# Mutating a nanobody against a SnoaL-like domain-containing protein

Target, a SnoaL-like domain-containing protein: MVDREKAQTPEDLTRLFVERSNAGDARGVAELYEPDAVMAYPPGEVTVGRAAIEALWASVLAHRPRFTPEPPLPTLLSGDLALTSTPPSDGAGARAQVARRQPDGTWLRVLDQPEFRRP

Starting nanobody, numbered sequentially: QVQLQESGGGLVQAGGSLRLSCTTSGFTSSTLFNSWFRQAPGEEREFVGAILSFGNSRDYADSVKGRFTISRDNAKNTFYLQMNSLKTEDTAVYYCARTDLKSDYGTYDVWGQGTQVTVSS

Co-folded model of the target and the binder:
């Protein structure tokens, strides 16, 4: 049995998201989110909770997409909350995530906006 | 109903360039891949390239790699095929297609009507 790496920094969440998505590991992706986390995906919709995020991402990963790392903006940190983000690029809008430090010192995502789009 | 509409086809001399556009009408936030195909007379439809709707991944057929580039503008629901260093063998009807998030692997659930590209020597 292999335990999955936990995020030691807010930035680890983005790295692990890409790695686990490319590995086809939807459960491992969902484990980067708090049980009640909210993801604004598909665009115009929200997916609420870790179980729903797992099901959504399993559907995405069934198509075998390839994700590549994107250069992030500097992380904003206040207490147990962090904002990670990526600027608009490549014809897509900016991305942002709020993460929360857990009691064991590791990090999980609470809110995820994978792409801001103009209304 | 989701619809795809190609534009930008035409006649161009070998060595030239042309940019095709594919615009999505209706709605749909659930597109996972946007793809280009082409079909020459008497031949089967052939994959040209695809772009992941969410992310920066692109894939191209070997015959066009290095000459064709796919780009997108998500705010306009449009993706593009930039065709450079065109050859007469690139002459075909070009189709855009999409793969919906909920579709089976390897399927394309919506197709455009096609745009003719003719490359003269």
């Amino acid at each position: 049995m292999v335990d999955r790496e936990k995020a030691q920094t807010p930035e680890d969440l983005t790295r692990l998201f890409v790695e686990r998505s490319n590995a086809g590991d939807a459960r491992g992706v969902a484990e980067l989110y708090e049980p009640d986390a909210v993801m604004a995906y598909p665009p115009g919709e929200v997916t609420v909770g870790r179980a729903a995020i797992e099901a959504l991402w399993a559907s995405v990963l069934a198509h075998r997409p390839r994700f590549t790392p994107e250069p992030p903006l500097p992380t904003l940190l206040s207490g147990d909350l962090a904002l990670t983000s990526t600027p608009p690029s490549d014809g897509a809008g900016a991305r942002a995530q709020v993460a929360r430090r857990q009691p064991d010192g590791t990090w999980l995502r609470v809110l995820d906006q994978p792409e801001f789009r103009r209304p | 109903q989701v619809q795809l509409q190609e534009s930008g086809g035409g006649l161009v001399q070998a060595g030239g360039s042309l940019r095709l556009s594919c615009t999505t009408s209706g709605f749909t936030s659930s597109t996972l891949f946007n793809s280009w195909f082409r079909q020459a007379p008497g031949e089967e439809r052939e994959f040209v390239g695809a772009i992941l709707s969410f992310g920066n991944s692109r894939d191209y057929a070997d015959s066009v790699k290095g000459r064709f580039t796919i780009s997108r503008d998500n705010a306009k629901n449009t993706f593009y095929l930039q065709m450079n260093s065109l050859k007469t063998e690139d002459t075909a009807v070009y189709y855009c297609a999409r793969t919906d998030l909920k579709s089976d692997y390897g399927t394309y659930d919506v197709w455009g009507q096609g745009t003719q590209v003719t490359v003269s020597s």

All structures and changes in binding below were computed, not measured.

## Trial 1: Ser30→Gly

The binder's Ser30, in CDR1, had no lasting contact with the target. Upon its mutation to glycine, the complex was predicted to form more readily, and this variant became the reference. Gly30 made no lasting contact either, so contacts did not explain the gain, though glycine may have let the loop bend more comfortably.

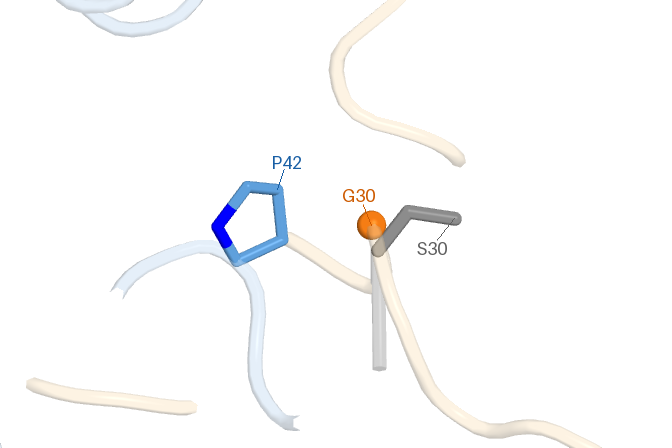
Ser30→Gly near target Pro42, with the old side chain gray, the new residue orange and the target blue. These views use one predicted model apiece and draw its polar contacts as dashes; the text counts only contacts that most of the models share.

## Trial 2: Leu52→Tyr

Leu52, in CDR2, rested against target Pro65 and Phe67. Relative to the reference, the tyrosine variant was predicted to bind far worse. Tyr52 kept Pro65 and hydrogen-bonded to the backbone of target His63, but it left Phe67 and the binder shifted. The ring probably did not fit the space that leucine had filled.

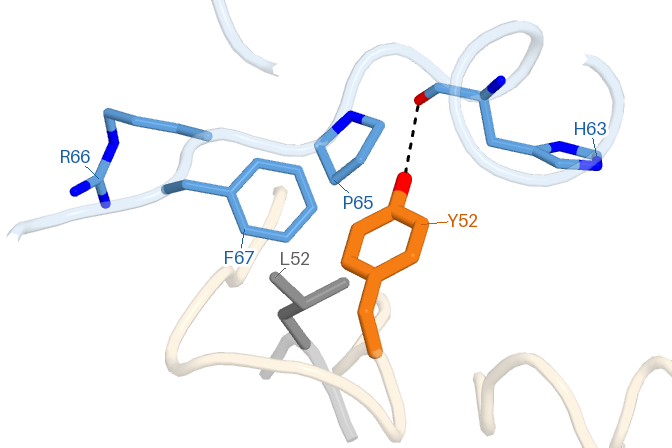
Leu52→Tyr with target His63, Pro65, Arg66 and Phe67.

## Trial 3: Gly30→Asn and Leu32→Gly

In CDR1, Gly30 had no regular partner, while Leu32 leaned on target His63. Introduced into the reference, the pair produced a large loss in predicted binding. The binder could not be placed reliably, leaving its contacts unknown. Removing leucine's hydrophobic side chain was a plausible cause, but Asn30 could also have contributed.

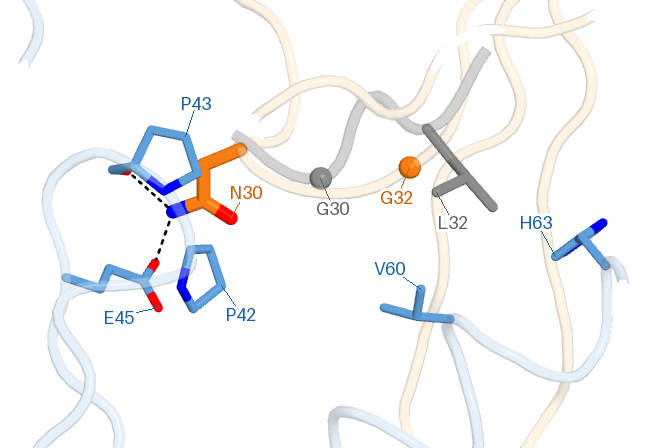
Gly30→Asn and Leu32→Gly with target Pro42, Pro43, Glu45, Val60 and His63.

## Trial 4: Gly30→Asp and Arg58→Lys

Gly30 lacked a stable contact, and Arg58 in CDR2 formed a salt bridge with target Asp90. These mutations weakened the modelled association. Asp30 found no partner and Lys58 kept the bridge, but the binder's framework Arg72 lost its own salt bridge and hydrogen bond to Asp90. Either that disruption or the loss of glycine's flexibility could have been responsible.

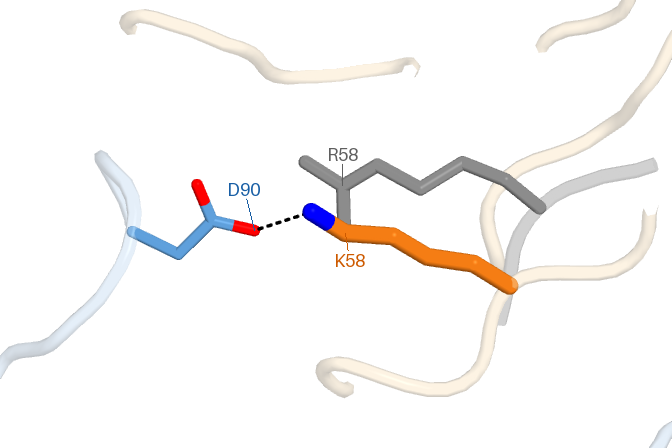
Arg58→Lys beside target Asp90.

## Trial 5: Leu52→Trp and Gly55→Tyr

Leu52 contacted target Pro65 and Phe67, while its CDR2 neighbour Gly55 only grazed target Asp90 and Arg95. With both mutations, the complex was predicted to form much less readily. Trp52 lay along target His63, Arg64 and Pro65, and Tyr55 reached target Phe17, Val18, Phe67 and Arg95. Binder Arg72 again let go of target Asp90. Trial 2 pointed to bulk at position 52 as the likely problem, leaving Tyr55's own effect unknown.

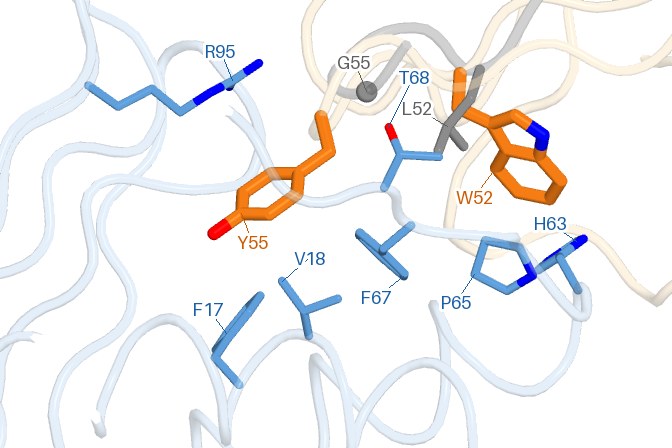
Gly55→Tyr and Leu52→Trp with target Phe17, Val18, His63, Pro65, Phe67 and Arg95.

## Trial 6: Ser29→Thr and Phe33→Ala

In CDR1, Ser29 hydrogen-bonded to target Glu45 and Phe33 touched target Pro65. The variant was expected to bind about as well as the reference, which was retained. Neither new residue held a contact, but binder Asn56 gained a backbone hydrogen bond with target Arg66. The lost contacts were perhaps dispensable, or offset elsewhere.

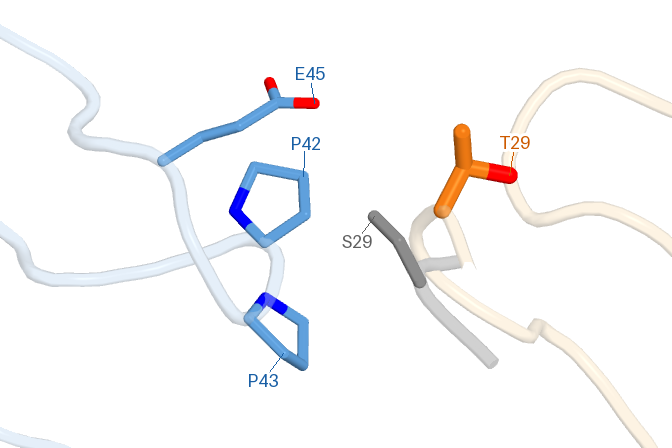
Ser29→Thr with target Pro42, Pro43 and Glu45.

## Trial 7: Asn56→His and Tyr105→His

Asn56 in CDR2 hydrogen-bonded to target Thr68, and Tyr105 in CDR3 sat against target His63. Together the histidines produced a large loss in computed binding. His56 hydrogen-bonded to target Glu70 and Arg95, and His105 met target Ser59. The binder moved, separating its Leu52 from target Pro65 and its Phe54 from target Phe67. The new polar bonds apparently could not repay that lost packing.

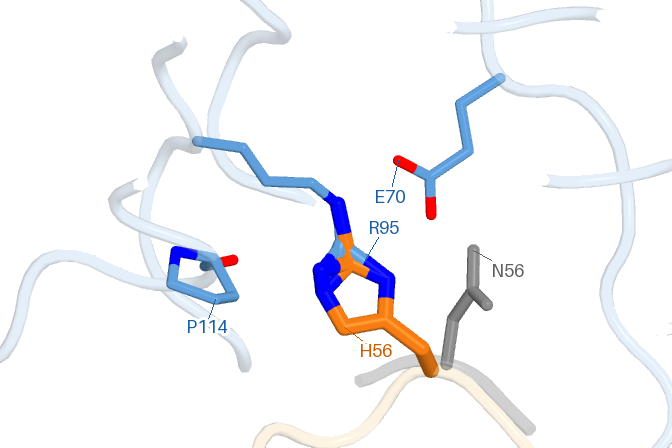
Asn56→His with target Glu70, Arg95 and Pro114, the old binder overlaid on the new pose.

## Trial 8: Leu32→Phe and Asp100→Asn

Leu32 packed against target His63, which Asp100 in CDR3 only brushed. Relative to the reference, the mutations greatly weakened the predicted association. No trustworthy arrangement of the complex emerged, so crowding by the ring and loss of the charge both remained guesses.

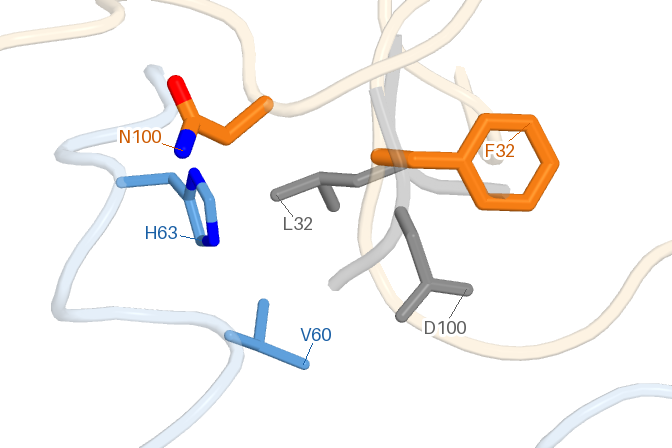
Leu32→Phe and Asp100→Asn with target Val60 and His63, the variant overlaid on the earlier pose.

## Trial 9: Arg58→Thr and Tyr105→Met

Arg58 paired with target Asp90, and Tyr105 touched target His63. Upon their mutation, the complex was expected to form less readily. In a shifted pose, Thr58 made a backbone hydrogen bond with target Arg66, and Met105 lay against target Ala62 and His63. Since methionine preserved the local packing, the missing salt bridge was the likelier cause.

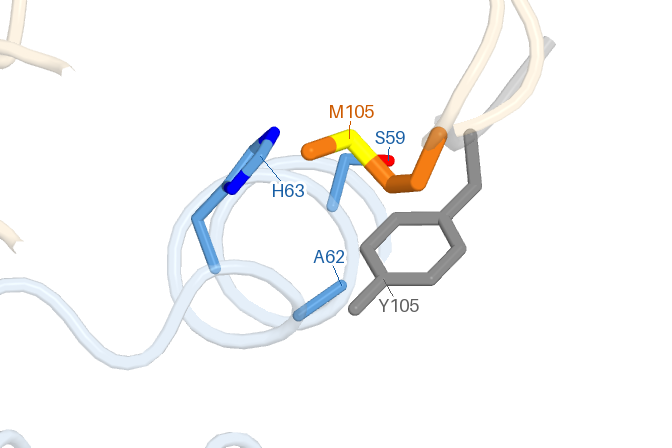
Tyr105→Met with target Ser59, Ala62 and His63, the old binder overlaid on the new pose.

## Trial 10: Phe33→Leu and Ser57→Glu

Phe33 rested on target Pro65, and Ser57 in CDR2 on target Arg66. This variant was predicted to bind far worse than the reference. Leu33 met target His63, while Glu57 formed a salt bridge with target Arg95 but also approached target Glu70. The binder shifted and its Phe54 left target Phe67. Charge repulsion and lost packing may have outweighed the bridge.

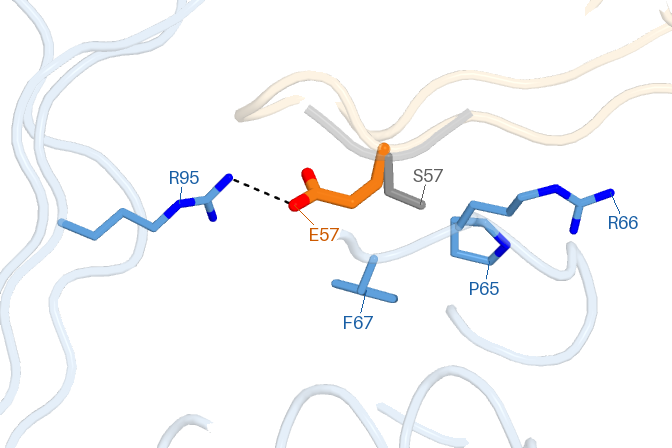
Ser57→Glu with target Pro65, Arg66, Phe67 and Arg95, the old binder overlaid on the new pose.

## Trial 11: Ser29→Trp and Tyr105→Gln

Ser29 had its hydrogen bond to target Glu45, and Tyr105 its contact with target His63. Introduced into the reference, the mutations produced a loss in predicted binding. Trp29 lay over target Gly44 and Glu45, whereas Gln105 held on to nothing. Polar glutamine was probably a poor substitute for the ring, although its effect was not isolated.

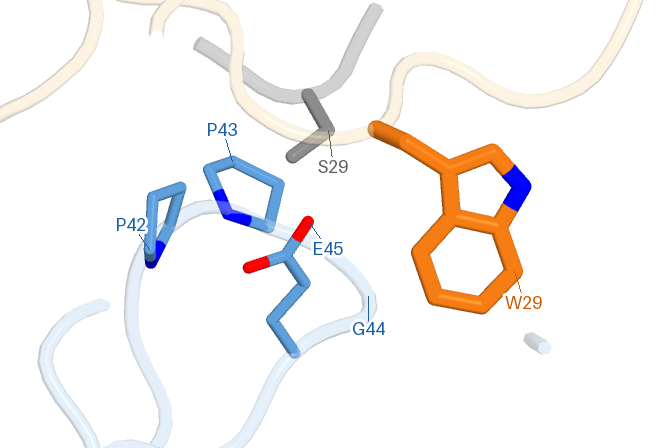
Ser29→Trp with target Pro42, Pro43, Gly44 and Glu45.

## Trial 12: Asp100→Tyr and Asp104→Tyr

Both CDR3 aspartates made only glancing contact with target His63. Replacing them greatly weakened the computed association. Tyr100 had no steady partner, and Tyr104 reached target Ala52 and Ala55. The binder moved, and its Leu101 and Ser103 lost their backbone hydrogen bonds to His63. The aspartates may have helped shape the loop.

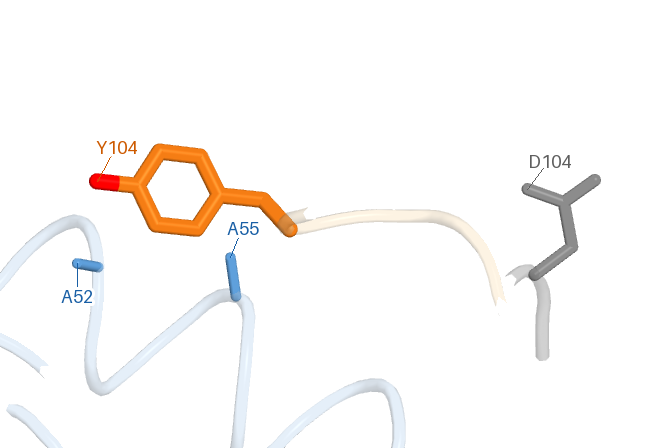
Asp104→Tyr with target Ala52 and Ala55, the old binder overlaid on the new pose.

## Trial 13: Leu32→Tyr and Asn56→Ser

Leu32 touched target His63, and Asn56 hydrogen-bonded to target Thr68. After these mutations, the complex was predicted to form far less readily, and its geometry was too uncertain to interpret. Every variant replacing Leu32 had now ended this way, suggesting that leucine's size and shape mattered, although each carried a second mutation.

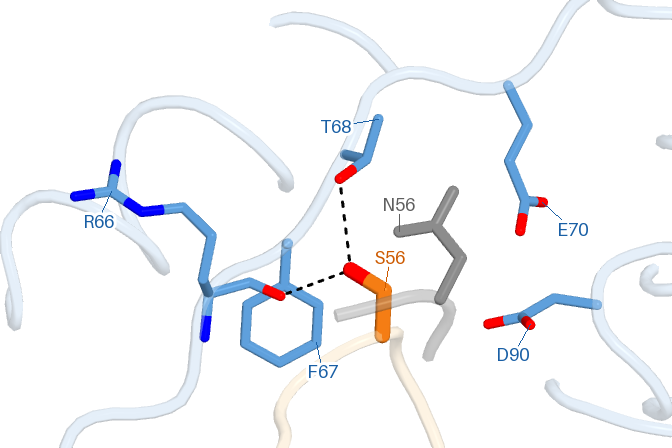
Asn56→Ser with target Arg66, Phe67, Thr68, Glu70 and Asp90.

## Trial 14: Leu52→Tyr and Thr99→Tyr

Leu52 packed against target Pro65 and Phe67, while Thr99 in CDR3 scarcely reached target His63. The double mutant was expected to bind far worse than the reference. Tyr99 settled against His63, but Tyr52 again lost Phe67. Because Leu52→Tyr alone had fared similarly, it probably sufficed to explain the result.

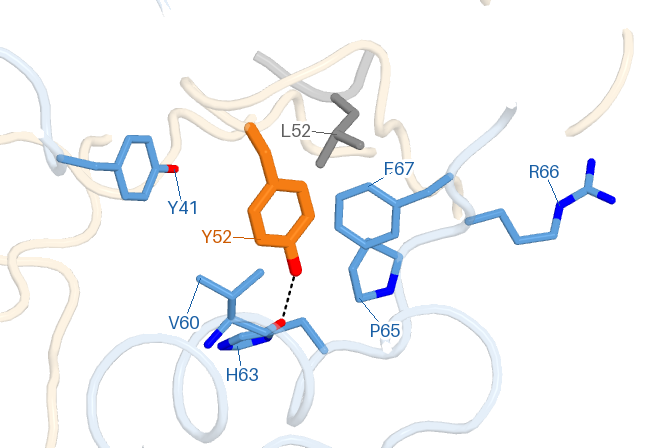
Leu52→Tyr with target Tyr41, Val60, His63, Pro65, Arg66 and Phe67.

## Trial 15: Ser29→Met and Leu101→Trp

Ser29 hydrogen-bonded to target Glu45, and the backbone of Leu101 in CDR3 to target His63. The pair produced essentially no net change in predicted binding and was not kept. Met29 touched target Gly44, while Trp101 covered target Pro42, Leu56 and Ser59 and hydrogen-bonded to Glu45. These additions may merely have balanced the losses, including the bonds from binder positions 101 and 103 to His63.

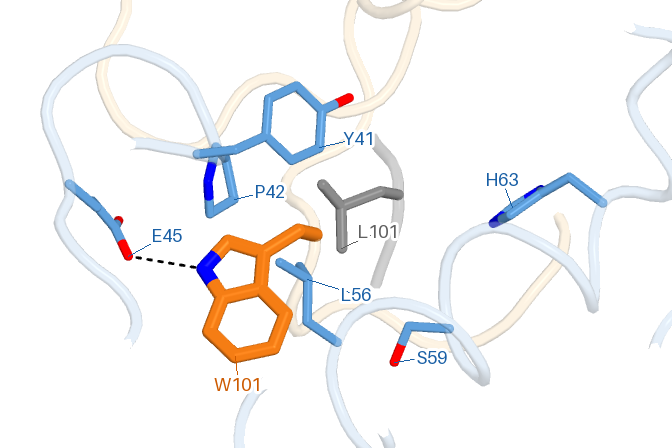
Leu101→Trp with target Tyr41, Pro42, Glu45, Leu56, Ser59 and His63.

## Trial 16: Thr28→Asp and Thr99→His

Thr28 in CDR1 had no persistent contact, and Thr99 only skimmed target His63. The mutations strengthened the predicted association, and both joined Gly30 in the reference. Asp28 just grazed target Pro43, but His99 packed against His63. CDR1 also rearranged: Gly30 made a backbone hydrogen bond with Pro43, and Leu32 moved onto target Tyr41. The histidine contact was a plausible contributor, but similar changes had appeared in trial 14, and Asp28 could have shared the credit.

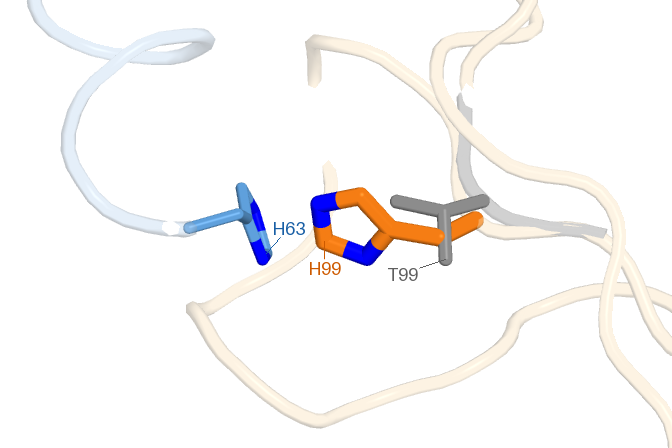
Thr99→His with target His63, the old binder overlaid on the new pose.

## Trial 17: Phe54→Val and Gly55→Phe

Phe54 in CDR2 sat among target Phe17, Tyr41, Trp57, Phe67 and Pro114, while Gly55 hardly touched target Asp90 and Arg95. Upon these mutations, the complex was predicted to form more readily, and both were kept. Phe55 took over that largely aromatic pocket and also contacted Arg95. Val54 packed against target Tyr41, Pro114 and Glu115, with a backbone hydrogen bond to Arg95. Moving the ring along by one position likely filled the site better, even though binder Asn56 lost its bond to target Thr68.

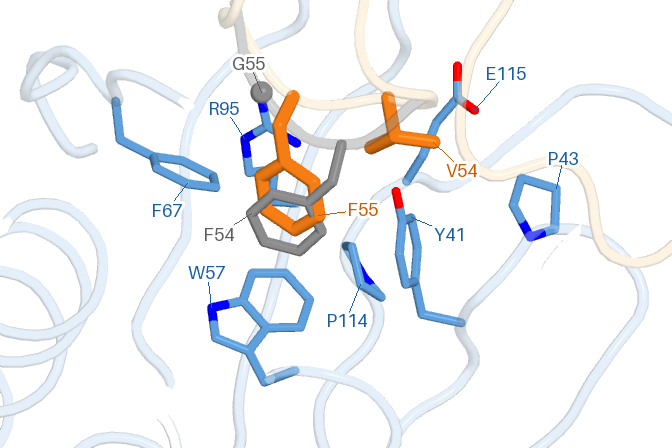
Phe54→Val and Gly55→Phe with target Tyr41, Trp57, Phe67, Arg95, Pro114 and Glu115.

## The resulting design and what the target wants

The best design carried Thr28→Asp, Ser30→Gly, Phe54→Val, Gly55→Phe and Thr99→His. It was predicted to bind far better than the starting nanobody, with a confidently modelled interface.

Final sequence: QVQLQESGGGLVQAGGSLRLSCTTSGFDSGTLFNSWFRQAPGEEREFVGAILSVFNSRDYADSVKGRFTISRDNAKNTFYLQMNSLKTEDTAVYYCARHDLKSDYGTYDVWGQGTQVTVSS

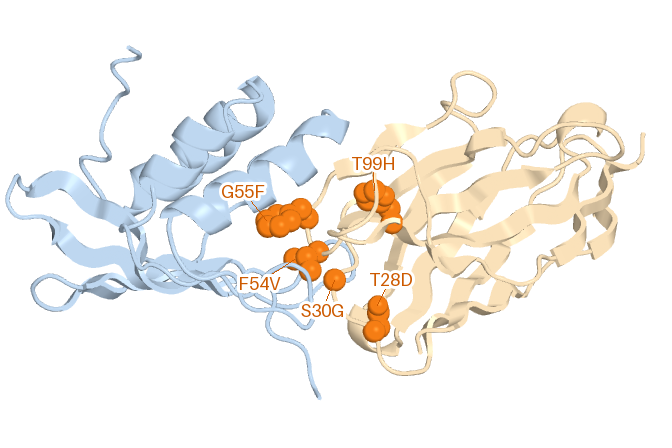
The final complex, with the target pale blue, the binder pale orange and the mutated side chains as orange spheres.

The predictions favored a hydrophobic core built on CDR2. Phe55 occupied the pocket lined by target Phe17, Tyr41, Trp57 and Phe67, supported by the smaller aliphatic Val54 and Leu52. In CDR1 they favored glycine at position 30, the only gain isolated to one mutation, and leucine at 32, against target Tyr41, Pro42 and Val60.

Around that core, the favored design kept positive Arg58 and Arg72 beside target Asp90, and polar Asn74 bonded to target Gly91 and Glu115. The rings of binder Phe33, His99 and Tyr105 gathered around target His63. Binder positions 29, 33 and 101 tolerated some paired mutations, without a net gain.

The predictions argued against large aromatics at binder position 52. More tentatively, since these mutations came in pairs, they disfavored replacing Leu32, Asn56, Arg58, Tyr105 or the CDR3 residues Asp100 and Asp104, and putting an acid at position 57 near target Glu70. New contacts generally did not improve predicted binding when they displaced established ones.